Client: The target is thioredoxin from Eubacteriales.

Target sequence: MISVITGETFENEVIKSKEPVLVDFFATWCGPCKMVGPVLEKLSDDYSGKVKFTKLDIDKAEQLAIKHNVFSVPSMLIFKNGEEVGRIVGALPPTEISKKIDELI

Starting minibinder sequence: SNNGYNDPALGESPAVRRVFERLVALIEDEDIEKIARVLRLYRELDAETRRRLREEIRRVAEENDDPREAIDEMIRILEEAVAQ

Modelled complex:
Amino acid sequence: MISVITGETFENEVIKSKEPVLVDFFATWCGPCKMVGPVLEKLSDDYSGKVKFTKLDIDKAEQLAIKHNVFSVPSMLIFKNGEEVGRIVGALPPTEISKKIDELI
Amino acid sequence: SNNGYNDPALGESPAVRRVFERLVALIEDEDIEKIARVLRLYRELDAETRRRLREEIRRVAEENDDPREAIDEMIRILEEAVAQ
Repeated sequence: MISVITGETFENEVIKSKEPVLVDFFATWCGPCKMVGPVLEKLSDDYSGKVKFTKLDIDKAEQLAIKHNVFSVPSMLIFKNGEEVGRIVGALPPTEISKKIDELI
Repeated sequence: SNNGYNDPALGESPAVRRVFERLVALIEDEDIEKIARVLRLYRELDAETRRRLREEIRRVAEENDDPREAIDEMIRILEEAVAQ
């Protein structure tokens, strides 16, 4: 299961995380986000212990999303040691998401 | 829509995204709310109006030397369009 984070928990759950973190920036009005969610749930099992999967509703953390240059959804940002090392903008097939994660961790 | 790209959001255009990244790097935290307002206003428009204004918004953001004035101008343009 993918944990939901907020603007208030982002520092501890993402920046201070000892393992790499994928953050799915989403919105409830976003159709493609609804299709990506199940894909990421399945992938999170494949990466258990290797990458922490989280999601963040941009409407509940607008300033944080903008500060991280998230101007559209879905956007999947990958953090390592508290720094963004890459991102996926828009919906992609599971194999493409896995490939990007593998390249960055 | 599926896959989300046939009627692009403001931030899905790479050119627009680059300009907004530049703006965010140049402004203070107090102005971040104004960028949020730009994004919200743009989403309120219909698809045809969004397509028509996307290039104008990119141009305003890129061509104005003052980031705060650029953001204020974008808001004015979008508020007028939403009111119509």

Consultant: All structures and effects on binding discussed here are computed, not measured.

Client: The first step makes E12K, V24G and I32V in the binder. What happens?

Consultant: The combination is predicted to be very harmful. Originally, E12 in a loop rests against target S72, V24 in helix 1 against target F71, and I32 in helix 2 against target Q63, I66 and K67. The variant has no reliable placement. Trimming two hydrophobic side chains may hollow out the interface, though the charge reversal could also contribute.

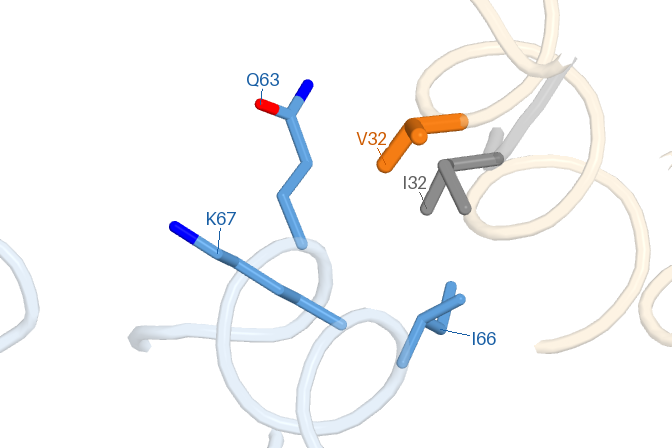
Binder I32V beside target Q63, I66 and K67, with the old side chain gray, the new one orange and target residues blue. Only one of the repeated predictions is pictured each time, with dashes for its possible hydrogen bonds; the discussion ignores those that don't recur across predictions.

Client: What about G4Q, I32H and R40N?

Consultant: These are computed to be strongly unfavorable, leaving the binding mode uncertain. Loop residue G4 has no regular partner to lose. However, histidine puts a polar ring where I32 meets target I66, and asparagine lacks the charge that pairs R40 with target E62. Either could explain the result.

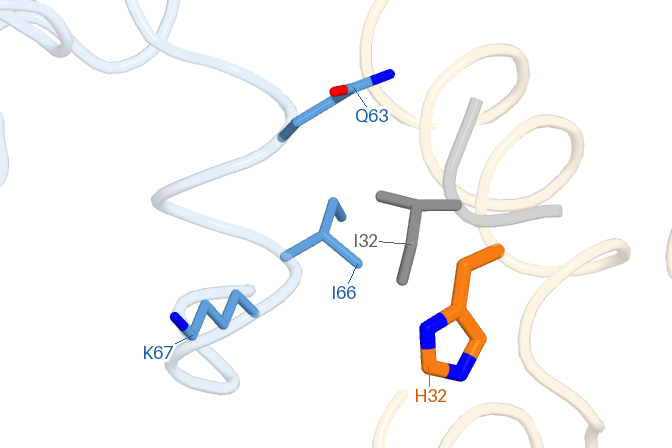
Binder I32H with target Q63, I66 and K67.

Client: How do S13N, in a loop, and A47P, in helix 3, fare?

Consultant: They are predicted to be helpful, and both enter the parent sequence, the best design so far. Neither position steadily touches the target before or after. Binder E33 even loses its hydrogen bond to target Q63, and binder L39 its contact with target F71, so these changes do not explain the gain.

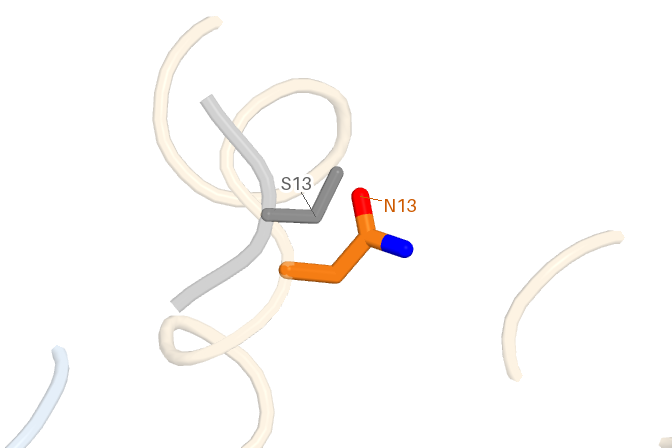
Binder S13N, with no target residue near enough to draw.

Client: And I35M with R43Y, both in helix 2?

Consultant: That pair is computed to be highly unfavorable. In the parent sequence, I35 lies against target I66, while R43 leans on target W29 and forms a salt bridge with target D59. No dependable pose emerges afterward. Tyrosine cannot replace the positive charge, and flexible methionine may fit less snugly, but their effects cannot be separated.

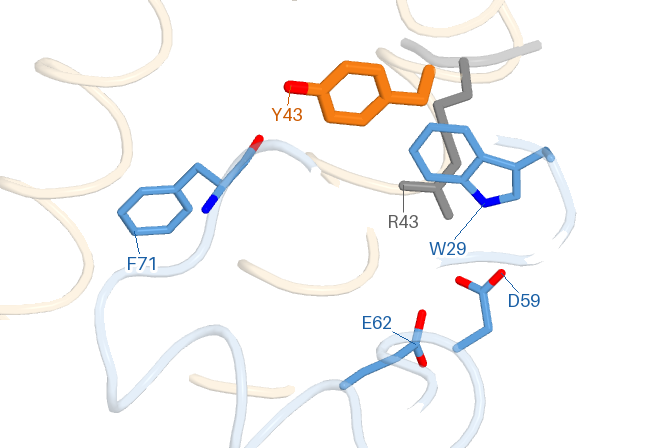
Binder R43Y, overlaid on the earlier pose, with target W29, D59, E62 and F71.

Client: What comes of E21M and R40Y?

Consultant: They are predicted to do considerable harm. Binder E21, in helix 1, normally touches target N69 and F71, and binder R40 pairs with target E62. The variant cannot be placed with confidence. This is another setback involving R40, which suggests that its salt bridge matters.

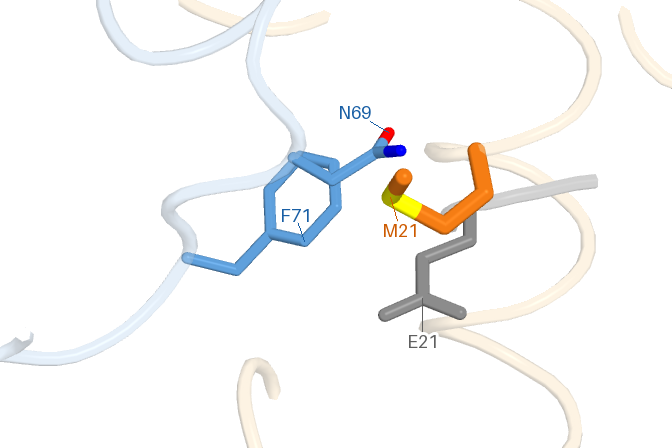
Binder E21M, overlaid on the earlier pose, with target N69 and F71.

Client: Suppose R40Y comes with L10Y instead?

Consultant: This is computed to be unfavorable, though less severely. Loop position 10 only grazes target F71 as either residue, while Y40 gives up the bridge to target E62 and finds no steady replacement. The binder shifts, losing a backbone hydrogen bond between its G11 and target F71. New packing by its R17 and V24 apparently fails to compensate.

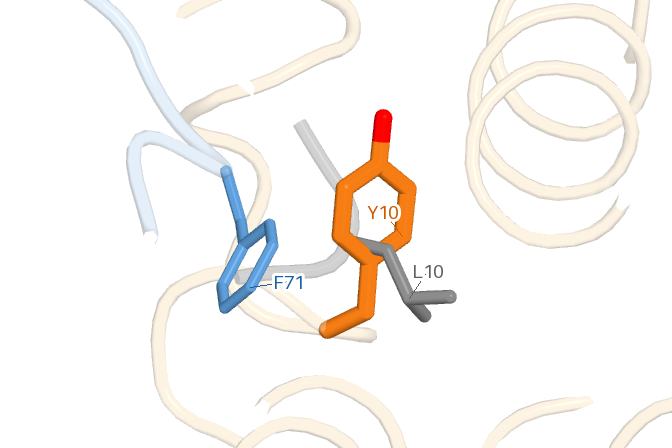
Binder L10Y near target F71, with the old binder overlaid on the new pose.

Client: What do E21G, E33G and L39F do?

Consultant: Together they are predicted to be harmful. Binder G21 only brushes target N69 and F71, where glutamate packs, and position 33 stays marginal to target Q63. Position 39 trades target I66 for F71 as the pose moves. Glycine may also destabilize both helices by making the backbone more flexible.

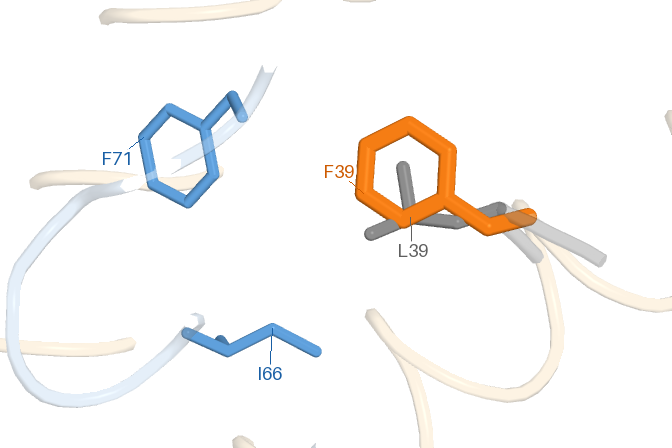
Binder L39F with target I66 and F71.

Client: How about R17K, I32F and R54A?

Consultant: The set is computed to be very unfavorable, with no trustworthy pose. Beforehand, binder R17 touches target V89, while R54 in helix 3 has no lasting contact. Phenylalanine may be too bulky for the place I32 occupies against target Q63, I66 and K67, although this step does not isolate it.

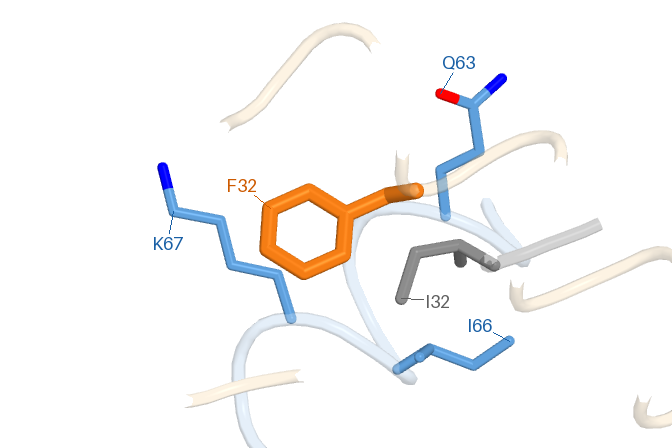
Binder I32F beside target Q63, I66 and K67.

Client: What does D46S do alone?

Consultant: It is computed to be favorable and joins the parent sequence. Neither residue at this loop position holds the target. Elsewhere, binder R17 gains packing with target F71, and binder V24 with target I66 and K67, while the binder's G11 hydrogen bond and E21 contact with target N69 disappear. Similar changes accompany the setback with L10Y and R40Y, so contacts alone do not explain the benefit. Serine might help start helix 3.

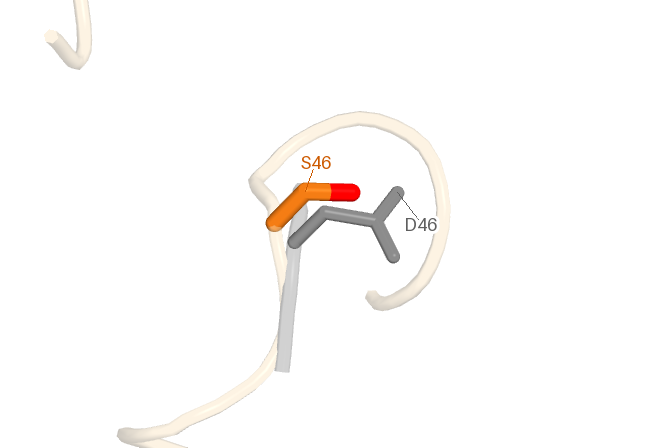
Binder D46S, with no target residue close enough to show.

Client: Next come I32F, K34M and E80R. What is the result?

Consultant: They are predicted to be severely harmful. Binder F32 still meets target Q63, I66 and K67, but the pose changes and binder D29 loses its salt bridge to target K67. Positions 34 and 80, in helices 2 and 4, make no steady contact either way. Crowding by the larger ring is again a plausible cause.

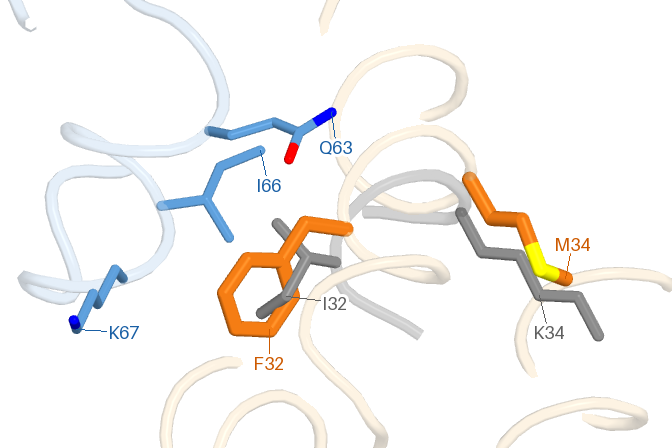
Binder I32F and K34M with target Q63, I66 and K67.

Client: And D31L with E44K, in helix 2?

Consultant: These are predicted to be harmless but bring no gain, so the parent sequence stays. Neither position engages the target before or after, which probably explains why such large changes in charge are tolerated.

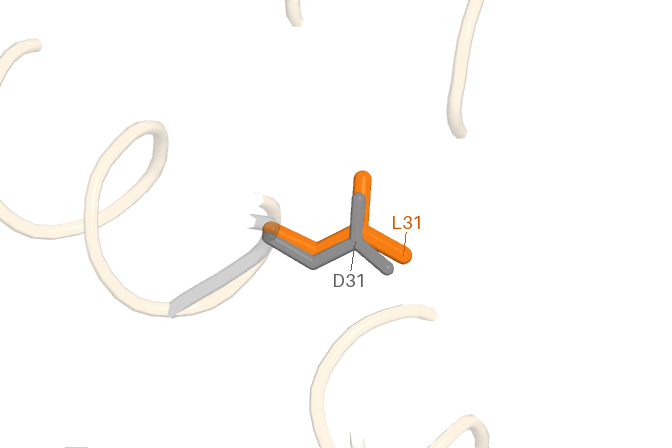
Binder D31L, with no target residue within drawing range.

Client: What happens with F20W and I35V?

Consultant: This step is computed to be strongly unfavorable. Binder F20 and I35 both press against target F71, with I35 also reaching target I66, whereas the variant has no convincing placement. Tryptophan's larger ring may disrupt the fit, or the shorter valine may leave a gap.

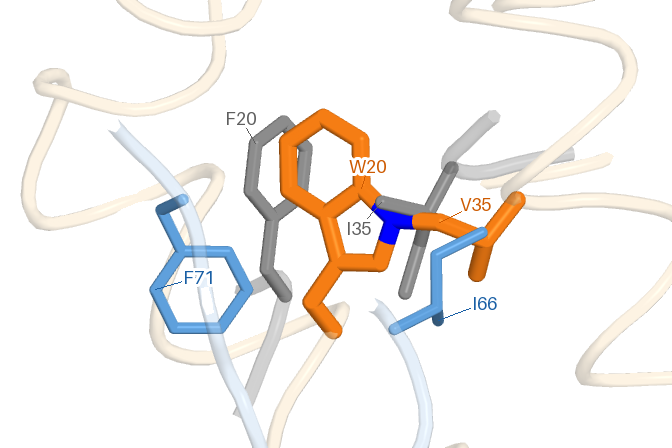
Binder I35V and F20W with target I66 and F71.

Client: How do R17K, I27G and D31L perform?

Consultant: They are predicted to be helpful, and all three pass into the parent sequence. Binder R17 hydrogen bonds to the backbone of target N69 but sits near the positively charged target R87. Lysine keeps the packing against target F71 while dropping both that bond and the close approach of like charges. Reduced repulsion may be the benefit, although positions 27 and 31, which lack steady contacts, could contribute indirectly.

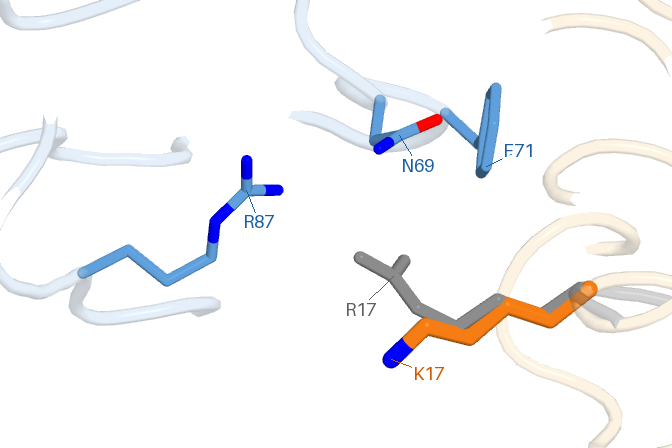
Binder R17K with target N69, F71 and R87.

Client: What about E33N together with I35V?

Consultant: The pair is computed to be neutral and is not carried forward. Binder N33 hydrogen bonds to target Q63, as E33 does in the current parent sequence, and V35 retains the contacts with target I66 and F71. Valine's acceptability here points toward F20W as the likelier problem in the earlier pairing.

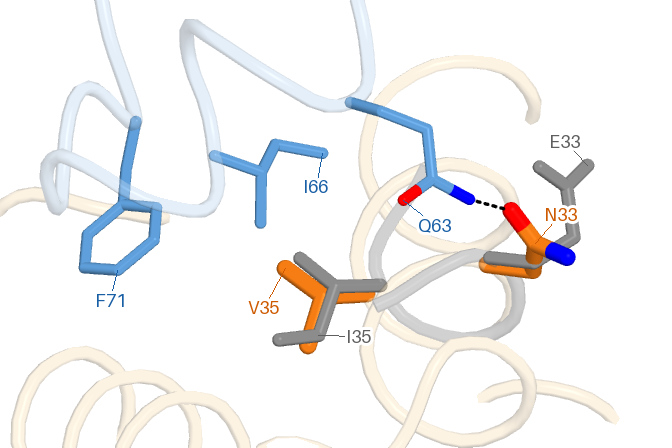
Binder I35V and E33N with target Q63, I66 and F71.

Client: And F20I by itself?

Consultant: That substitution is predicted to be very harmful. Isoleucine still touches target F71, but the binder repositions: its E12 leaves target S72 and its K17 leaves target F71, while its Y5 settles against target W29, I58 and F71. Phenylalanine's flat ring seems to set the orientation in a way that a branched side chain cannot.

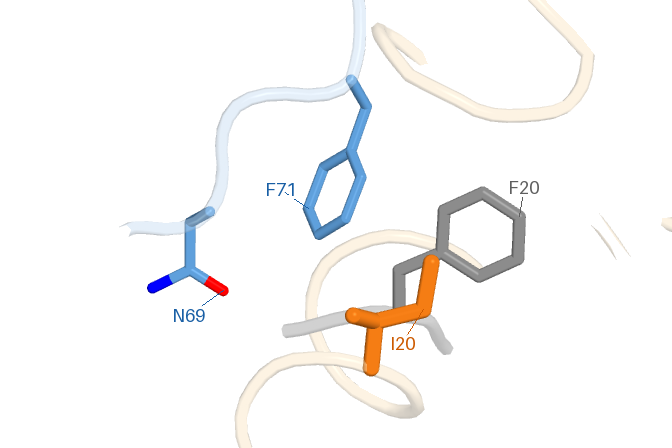
Binder F20I beside target N69 and F71.

Client: What follows from K17R, I32L and R43M?

Consultant: They are computed to be unfavorable. Binder R17 regains its hydrogen bond to target N69, along with its proximity to target R87. Binder M43 keeps contact with target W29 but cannot form the salt bridge to target D59. Leucine at 32 retains isoleucine's partners, yet the bridge from binder D29 to target K67 breaks. Poorer charge pairing plausibly explains the decline, with no single substitution isolated.

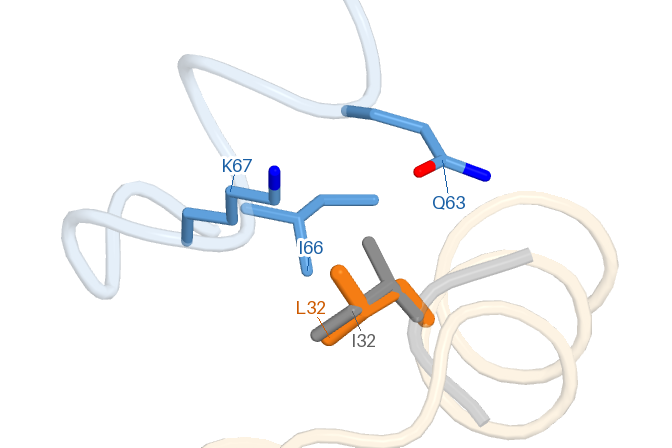
Binder I32L with target Q63, I66 and K67.

Client: How do F20L, D29N and I32E turn out?

Consultant: The combination is predicted to be highly harmful. Binder L20 still touches target F71, but the neutral N29 hardly reaches target K67. Binder E32 takes over that salt bridge, losing contact with target Q63 and placing a charge against hydrophobic target I66. The binder also loses the E12 hydrogen bond and K17 packing. The replacement bridge apparently cannot offset these costs.

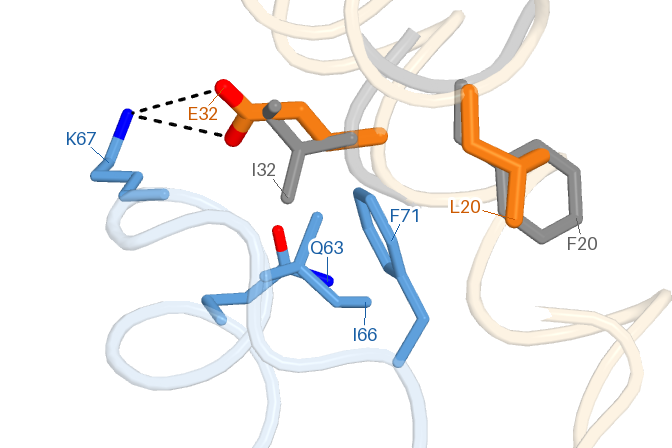
Binder I32E and F20L with target Q63, I66, K67 and F71.

Client: Which design is best overall?

Consultant: It is the one carrying S13N, R17K, I27G, D31L, D46S and A47P. Together these are computed to be strongly favorable relative to the start, with a confidently predicted interface. Only position 17 among them steadily contacts the target.

Final sequence: SNNGYNDPALGENPAVKRVFERLVALGEDELIEKIARVLRLYRELSPETRRRLREEIRRVAEENDDPREAIDEMIRILEEAVAQ

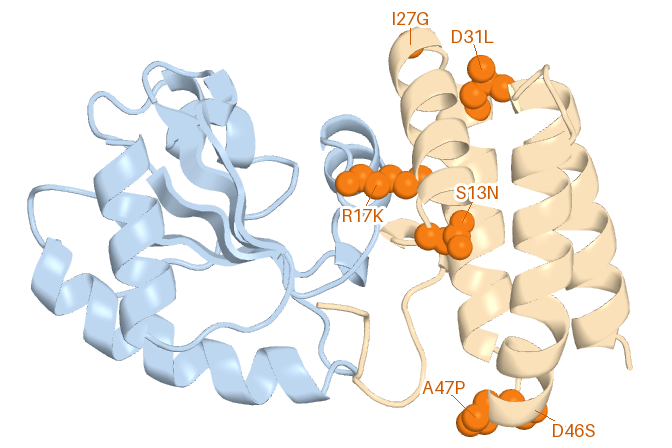
The final complex, with the target pale blue, the binder pale orange and side chains that differ from the start as orange spheres.

Client: What does this target want from a binder?

Consultant: The predictions favor a closely fitted hydrophobic patch over target I66 and F71, built from binder F20, V24, I32 and I35. The case for phenylalanine at 20 is clearest, because it includes a single substitution. Isoleucine appears preferred at 32, though every alternative comes with other changes, while 35 can accept valine.

Around that patch, they favor complementary charges: binder D29 for target K67, binder R40 for target E62, and binder R43 for target D59, with packing on target W29. Binder E12 hydrogen bonds to target S72, and either glutamate or asparagine at 33 serves target Q63. Lysine seems preferable to arginine at 17, near target R87.

They argue against resizing the ring at 20, adding bulk or polarity at 32, placing glycine in the contact helices, or removing the salt bridges.